# Nanobody mutations at a plant methyltransferase surface

A tryptophan near the N terminus marked the binding site on the target, an S-adenosyl-L-methionine-dependent methyltransferase from Pentapetalae. Nearby helices and strands contributed many nonpolar side chains, along with an arginine and a glutamate. All structures and binding outcomes described here were computed, and none was measured.

Target sequence: MKWSPQDAMEAYLQTLQVCKDHYNQDCTEYGGATKCIQPQCMEFISALAAGNQAKLMVQILSNEGVNPLTIALAVAAKHTGGRFICVLDQQQDMEDCKAQLSCYDLEDKVEFVHGNPCEIVIQFKSIDFAVIDCKFEDHLKLFKTIDVNPRGSIVLVSNLVRRRNGVSFGEVVRRKKGVEYVTLHIGQGMVLTRIGFTCNGHETRRYKRFHVTFES

Starting nanobody: EVQLVESGGGLVQPGGSLRLSCAASGFTFLLAQIAWFRQAPGKEREGVSGIFPLVDYTYYADSVKGRFTISSDNAKNTVYLQMNSLRPEDTAVYYCARLRFPFLPAALPELVDYWGKGTLVTVSS

Modelled complex:
């Protein structure tokens, strides 16, 4: 079963409620934890992961730790029964990350792993949903090498305002064949890419890249 | 400005085929669910088929399963409805429509936020 509108809608609604509750919490609860960024984009992301029945999800966390995308994918994992792996760099405290999720009863829906993201992700095959943070030094290498589900996968790239070596991530994505994308102007900017989806019936197999703006 | 422009309607014999097109503009095509509806004379508008291109989700009313195929050309922001083995009861005005949310499980008229103008399909000897 490929797409589940029911699982998408359920995850949407649950993530909306969880993000609303997290948005209203005192910033000092987790040693200075800040309020969530745009809650509406998070429920959409959770709905995509759950509706696509994602069984294997990976998020590369920046040194800022658990964020609203983490909560959204943890909710999705709860609905799909799938694995959700968060890759931490060595400076992050794994127990703090687990504590941030325990407020939402989601700590058992996420597997935290310390290590280099490029080395960790090669252990996983056919990833259904990935989040790559542009703050990670080798995010371009990671995007090019990640092993995604060939029957359809989604890769979300966050914090787009970060530039590396004069080449923007948007330029790299536009040059990659077989990738369709949407630019979301949420928070620090995001690109949502779809990879490996097959077209139905009469569609020509010529992929065109579009640069589009998500309306808030 | 949101626009949905249907084309491809016409007169066809029973057992024949037609392909309808819906050219979309004014919104982010990949993030929308687009559906075909039809309205026969004296009847209410009913959902025929829908597509959510981002995840290649498609669905069909039971009355058209196996005969109709919905598809999209994402580069052209266009949705197609290939109608094969047409029957006289398929005679209707066919409308392209955008649904309020892309995650909806079915095409119900009350869930539409923008209607196209429609294209007439007549199946008769």
């Amino acid at each position: 079963m490929k797409w589940s509108p029911q699982d998408a809608m359920e995850a949407y609604l649950q993530t909306l409620q969880v993000c609303k509750d997290h948005y209203n919490q005192d910033c000092t609860e987790y040693g200075g934890a800040t309020k969530c960024i745009q809650p509406q984009c998070m429920e959409f992301i959770s709905a995509l992961a759950a509706g696509n029945q994602a069984k294997l999800m990976v998020q590369i966390l920046s040194n800022e730790g658990v964020n609203p995308l983490t909560i959204a994918l943890a909710v999705a994992a709860k609905h799909t029964g799938g694995r959700f792996i968060c890759v931490l760099d060595q400076q992050q405290d794994m127990e703090d990350c687990k504590a941030q999720l325990s407020c939402y009863d989601l700590e058992d829906k996420v597997e935290f792993v310390h290590g280099n993201p490029c080395e960790i992700v090669i252990q996983f095959k056919s990833i259904d949903f990935a989040v790559i943070d542009c703050k990670f030094e080798d995010h371009l290498k990671l995007f090019k090498t990640i092993d995604v589900n060939p029957r359809g996968s989604i890769v979300l790239v966050s914090n787009l305002v970060r530039r590396r070596n004069g080449v923007s991530f948007g330029e790299v994505v536009r040059r990659k064949k077989g990738v369709e994308y949407v630019t979301l102007h949420i928070g620090q900017g995001m690109v949502l890419t779809r990879i490996g989806f097959t077209c139905n019936g009469h569609e020509t197999r010529r992929y065109k890249r579009f640069h589009v703006t998500f309306e808030s | 400005e949101v626009q949905l422009v249907e084309s491809g309607g016409g007169l066809v014999q029973p057992g024949g085929s037609l392909r309808l097109s819906c050219a979309a503009s004014g919104f982010t095509f990949l993030l929308a669910q687009i559906a075909w509806f039809r309205q026969a004379p004296g009847k209410e508008r009913e959902g025929v088929s829908g597509i959510f291109p981002l995840v290649d989700y498609t669905y069909y009313a039971d009355s058209v399963k196996g005969r109709f195929t919905i598809s999209s050309d994402n580069a052209k922001n266009t949705v197609y409805l290939q109608m094969n083995s047409l029957r006289p009861e398929d005679t209707a005005v066919y409308y392209c429509a955008r649904l309020r949310f892309p995650f909806l499980p079915a095409a119900l008229p009350e869930l539409v936020d923008y209607w196209g103008k429609g294209t007439l399909v007549t199946v008769s000897s």

Residues were numbered sequentially along each chain, not by an antibody scheme. Initially, the binder's CDR1 lay against target F44 and V182, CDR2 reached from target W3 to R194 and F197, and CDR3 met the target helices. Each trial mutated the best binder so far, called the reference.

## 1. L54F and R100P

Together, L54F in CDR2 and R100P in CDR3 improved predicted binding. Binder F54 kept the leucine's packing against target L48, L192 and R194 and its backbone hydrogen bond to R194, and also reached I154. Position 100 made no steady contact before or after. The larger ring may have filled a nonpolar recess more completely, but the pose shifted and neither mutation was tested alone. Both were carried forward.

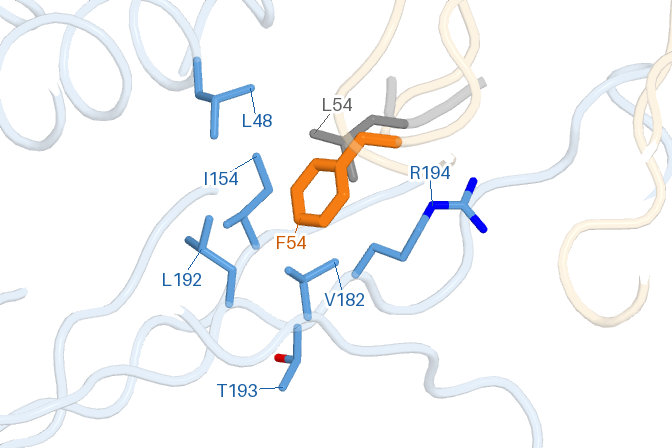
L54F by target L48, I154, L192 and R194, with the old side chain gray, the new one orange and target residues blue. Here and below, any dashes link polar atoms that lie close in one sampled model; a bond that most other predictions lack is treated as absent in the text.

## 2. F52L and F103Y

Combining F52L in CDR2 with F103Y in CDR3 gave a much poorer predicted binder. Binder L52 still met target W3 but no longer L48. Binder F103 had rested on target P5, A8, M9 and Y12, whereas the tyrosine only grazed M9 in a shifted pose. Either the shorter leucine or a hydroxyl on a largely nonpolar surface could have been responsible. Neither was kept.

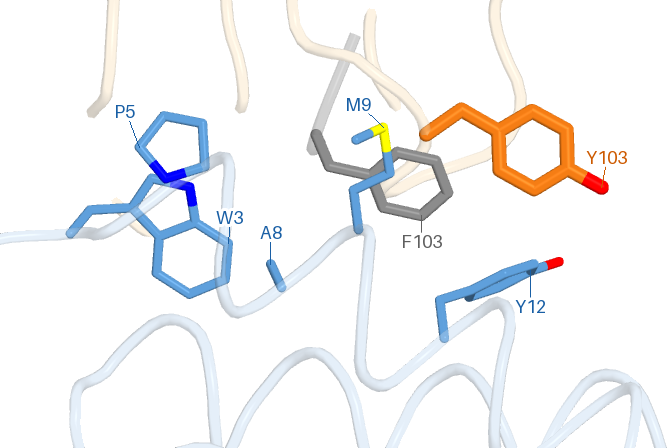
F103Y by target W3, P5, A8, M9 and Y12.

## 3. L31Y

With L31Y in CDR1, computed binding went down sharply. The leucine had packed against target F44 and V182. The variant could not be placed confidently on the target, so its contacts were unknown, although tyrosine may have been too large or polar for this patch. The binder kept L31.

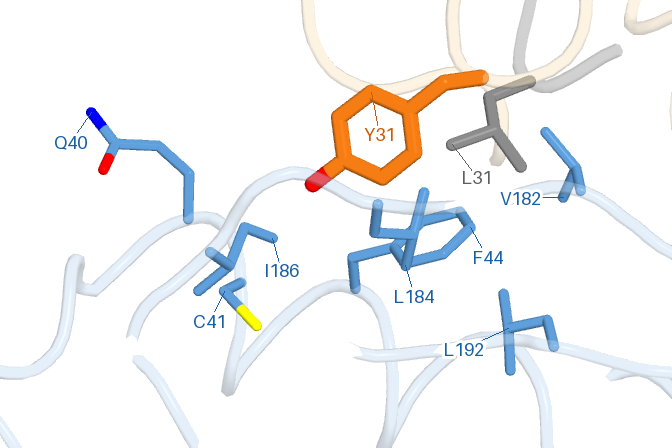
L31Y by target F44, V182, L184 and L192.

## 4. V55M

V55M in CDR2 weakened predicted binding. Valine had contacted target W3 and F197, while methionine met W3 and N52. The pose moved, and binder D56 also lost target F197, suggesting that the compact, branched valine seated this loop better than a long, flexible chain. The reference stood.

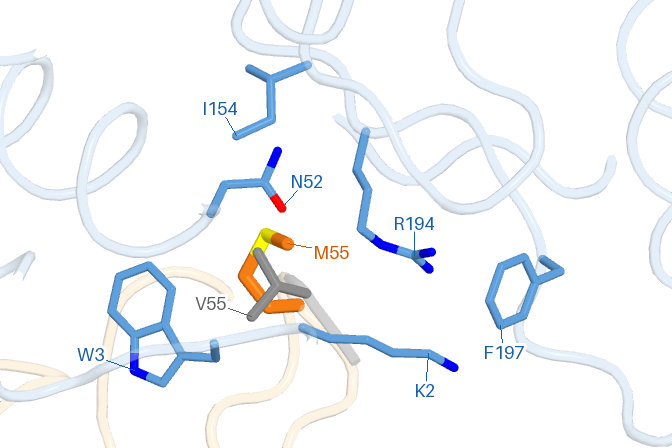
V55M by target W3, N52 and F197.

## 5. T28Y and D56E

T28Y in CDR1 with D56E in CDR2 was expected to reduce affinity. Binder Y28 added target L184 to the existing V182 contact. Binder E56 stayed against target F197 and formed a salt bridge with R194, but lost the aspartate's hydrogen bond to the T198 backbone. In the shifted pose, binder P53 also lost its backbone hydrogen bond to target R194. The new contacts apparently did not make up for these losses, and the pair was dropped.

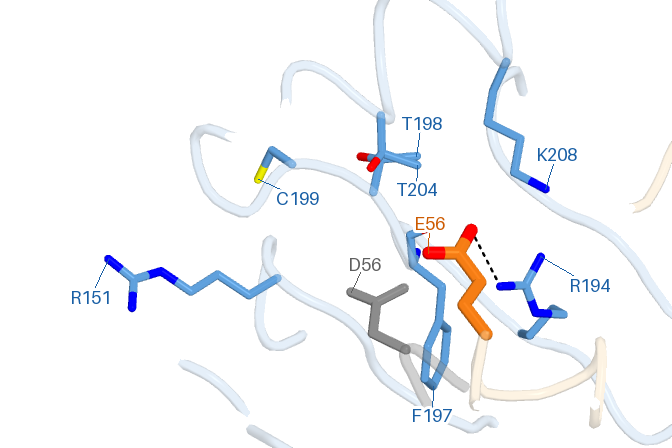
D56E by target R194, F197 and T198.

## 6. F103P and P105A

The CDR3 mutations F103P and P105A produced a better predicted binder. Position 103 left target P5, A8, M9 and Y12, and the proline instead lay against target W3 and made a backbone hydrogen bond to it. Binder A105 only brushed target P5, where its predecessor had no steady contact. The pose shifted, bringing binder L30 against target R194. Proline restricts the backbone, so relocating it may have favored a better-fitting loop shape. Both mutations entered the reference.

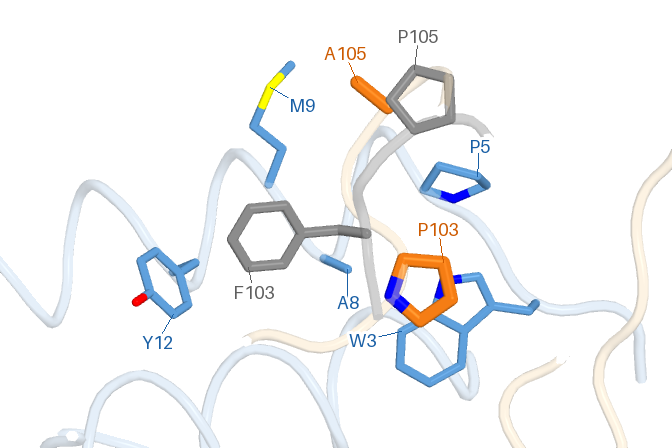
F103P and P105A by target W3, P5, A8, M9 and Y12.

## 7. P103W

Predicted binding was reduced by P103W. The indole covered target A8, M9, Y12, F44 and A47, but the pose changed and position 103 lost both its packing and its hydrogen bond with target W3. Broad nonpolar contact here seemed to be worth less than the arrangement that proline supported. Binder P103 was retained.

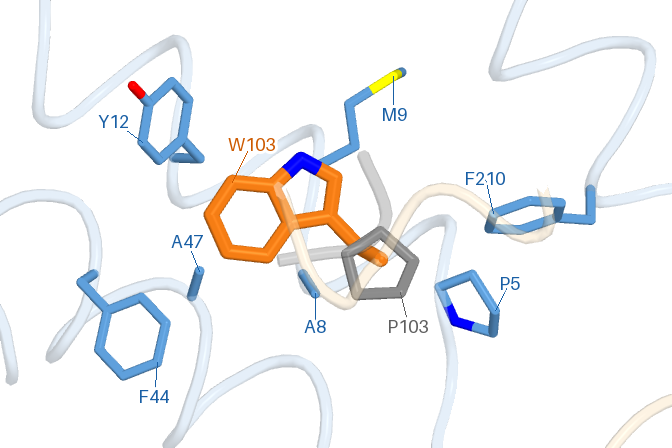
P103W by target A8, M9, Y12, F44 and A47.

## 8. Y57T and P103L

Y57T in CDR2 plus P103L in CDR3 made predicted binding much weaker. Binder T57 still touched target W3, though with a smaller side chain. As the pose shifted, binder L103 met target M9 and gave up the proline's interactions with W3. This resembled the previous trial, but removing the aromatic ring at position 57 may also have mattered. Both mutations were discarded.

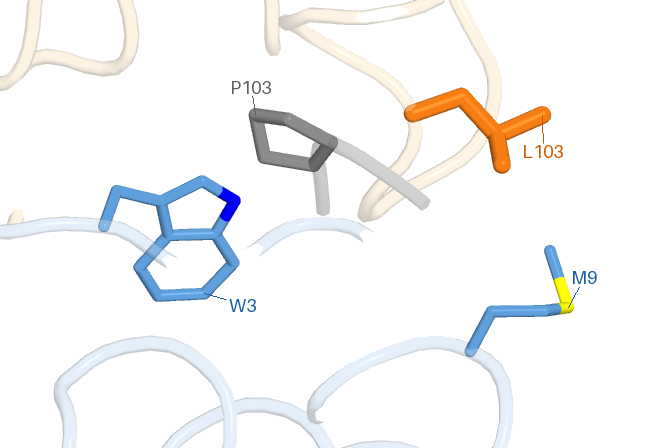
P103L by target W3 and M9.

## 9. L104G

Computed binding went up with L104G in CDR3. The leucine had packed against target A8, M9 and Y12, whereas glycine made only glancing contact with P5. Binder L30 also lost target R194. These losses did not explain the gain. Glycine may have eased a turn after the prolines or left room for neighboring binder residues against the helix. The variant became the reference.

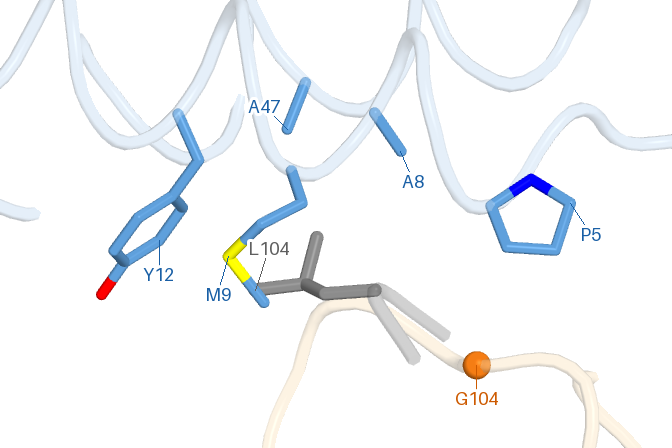
L104G by target P5, A8, M9 and Y12.

## 10. F54K

F54K in CDR2 greatly reduced predicted binding. The phenylalanine had been nestled among target L48, I154, L192, T193 and R194, and no reliable pose emerged with lysine. A positive charge was probably costly among nonpolar side chains and beside an arginine. The reference was unchanged.

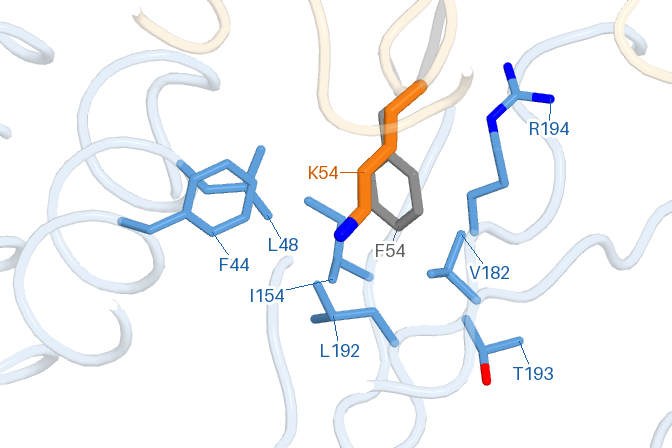
F54K, overlaid on the reference pose, by target L48, I154, L192 and R194.

## 11. F52Y and V55L

The CDR2 pair F52Y and V55L was expected to reduce affinity severely. In the reference, binder F52 contacted target W3 and L48, and binder V55 contacted target W3, N52 and F197. The variant's placement was uncertain. Each mutation added little bulk, hinting at a tight fit around W3, but their effects could not be separated. Neither was adopted.

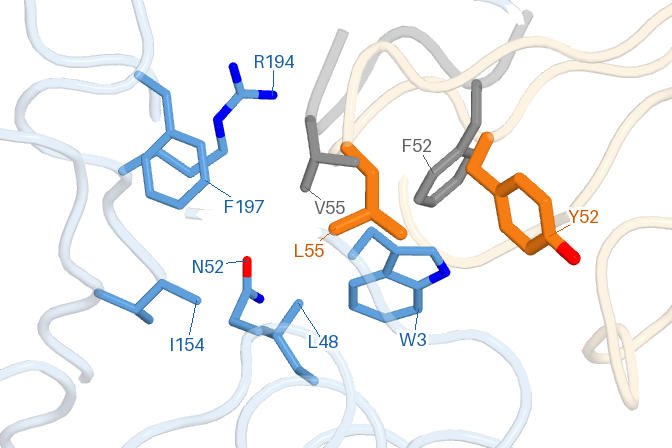
F52Y and V55L by target W3, L48, N52 and F197.

## 12. L31I

L31I in CDR1 left predicted binding essentially unchanged. Isoleucine kept target F44 but lost V182, while binder L30 gained target Y181. The position appeared to accept an aliphatic side chain of similar size more readily than tyrosine. With no clear gain, leucine stayed.

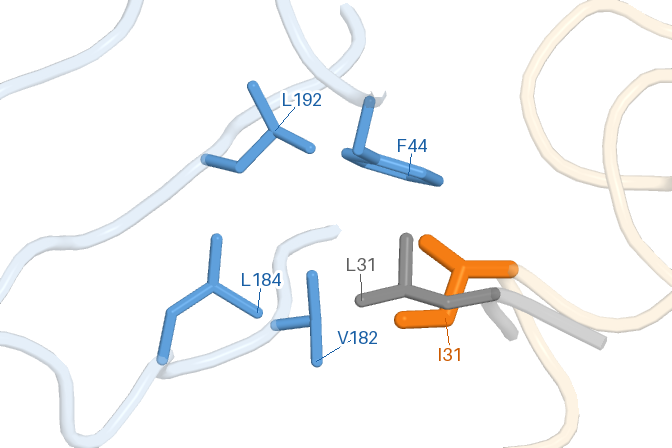
L31I by target F44, V182, L184 and L192.

## 13. P53Q and V55H

Introducing P53Q and V55H into CDR2 yielded a far poorer predicted binder. Binder Q53 preserved the backbone hydrogen bond to target R194. Binder H55 kept the valine's partners, reached target K2 and hydrogen-bonded to N52, while binder L30 lost target V182. The contacts did not account for so large a decline, which may have reflected lost proline rigidity or the bulkier histidine. The pair was rejected.

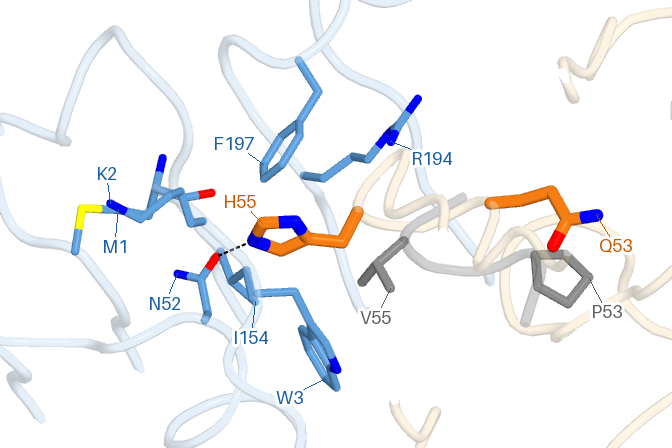
P53Q and V55H by target K2, W3, N52, R194 and F197.

## 14. F54Q

After F54Q, predicted binding was much weaker. No dependable pose showed what replaced the ring's contacts around target L48, I154 and L192. Because neutral glutamine fared poorly, as lysine had, loss of hydrophobic packing was a likelier shared cause than charge alone. The binder kept F54.

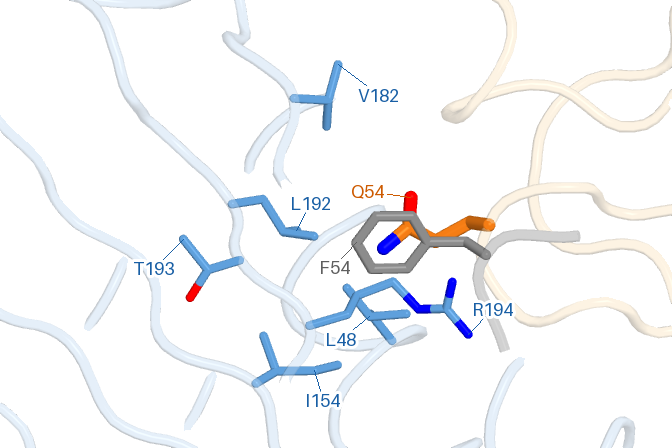
F54Q by target L48, I154, L192 and R194.

## Final design and target preferences

The best design came from trial 9 and carried L54F, R100P, F103P, L104G and P105A. It was a far better predicted binder than the start, with a confidently modelled interface.

Final sequence: EVQLVESGGGLVQPGGSLRLSCAASGFTFLLAQIAWFRQAPGKEREGVSGIFPFVDYTYYADSVKGRFTISSDNAKNTVYLQMNSLRPEDTAVYYCARLPFPPGAAALPELVDYWGKGTLVTVSS

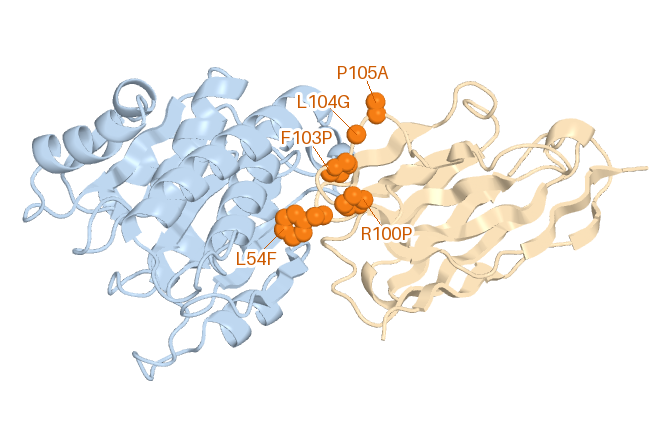
The final complex, with the target pale blue, the binder pale orange and side chains that differ from the start as orange spheres.

The predictions favored a hydrophobic residue at binder position 54, best represented by phenylalanine, against target L48, I154 and L192. Target R194 was held by backbone hydrogen bonds from binder P53 and F54 and a salt bridge from D56. Binder F52, V55, Y57 and P103 surrounded target W3. Leucine or isoleucine at binder position 31 covered target F44, and framework N74 hydrogen-bonded to target E180.

In CDR3, the predictions favored proline at 103 and glycine at 104, with binder F101 and P102 covering the target helices. They disfavored polar or charged residues at 54, tyrosine at 31, methionine at 55 and tryptophan at 103. Other bulky replacements at 55 and 103 also fared poorly, though only in paired mutations. Overall, the modelled site appeared to reward a filled nonpolar recess and preserved backbone hydrogen bonds more than additional side-chain contacts.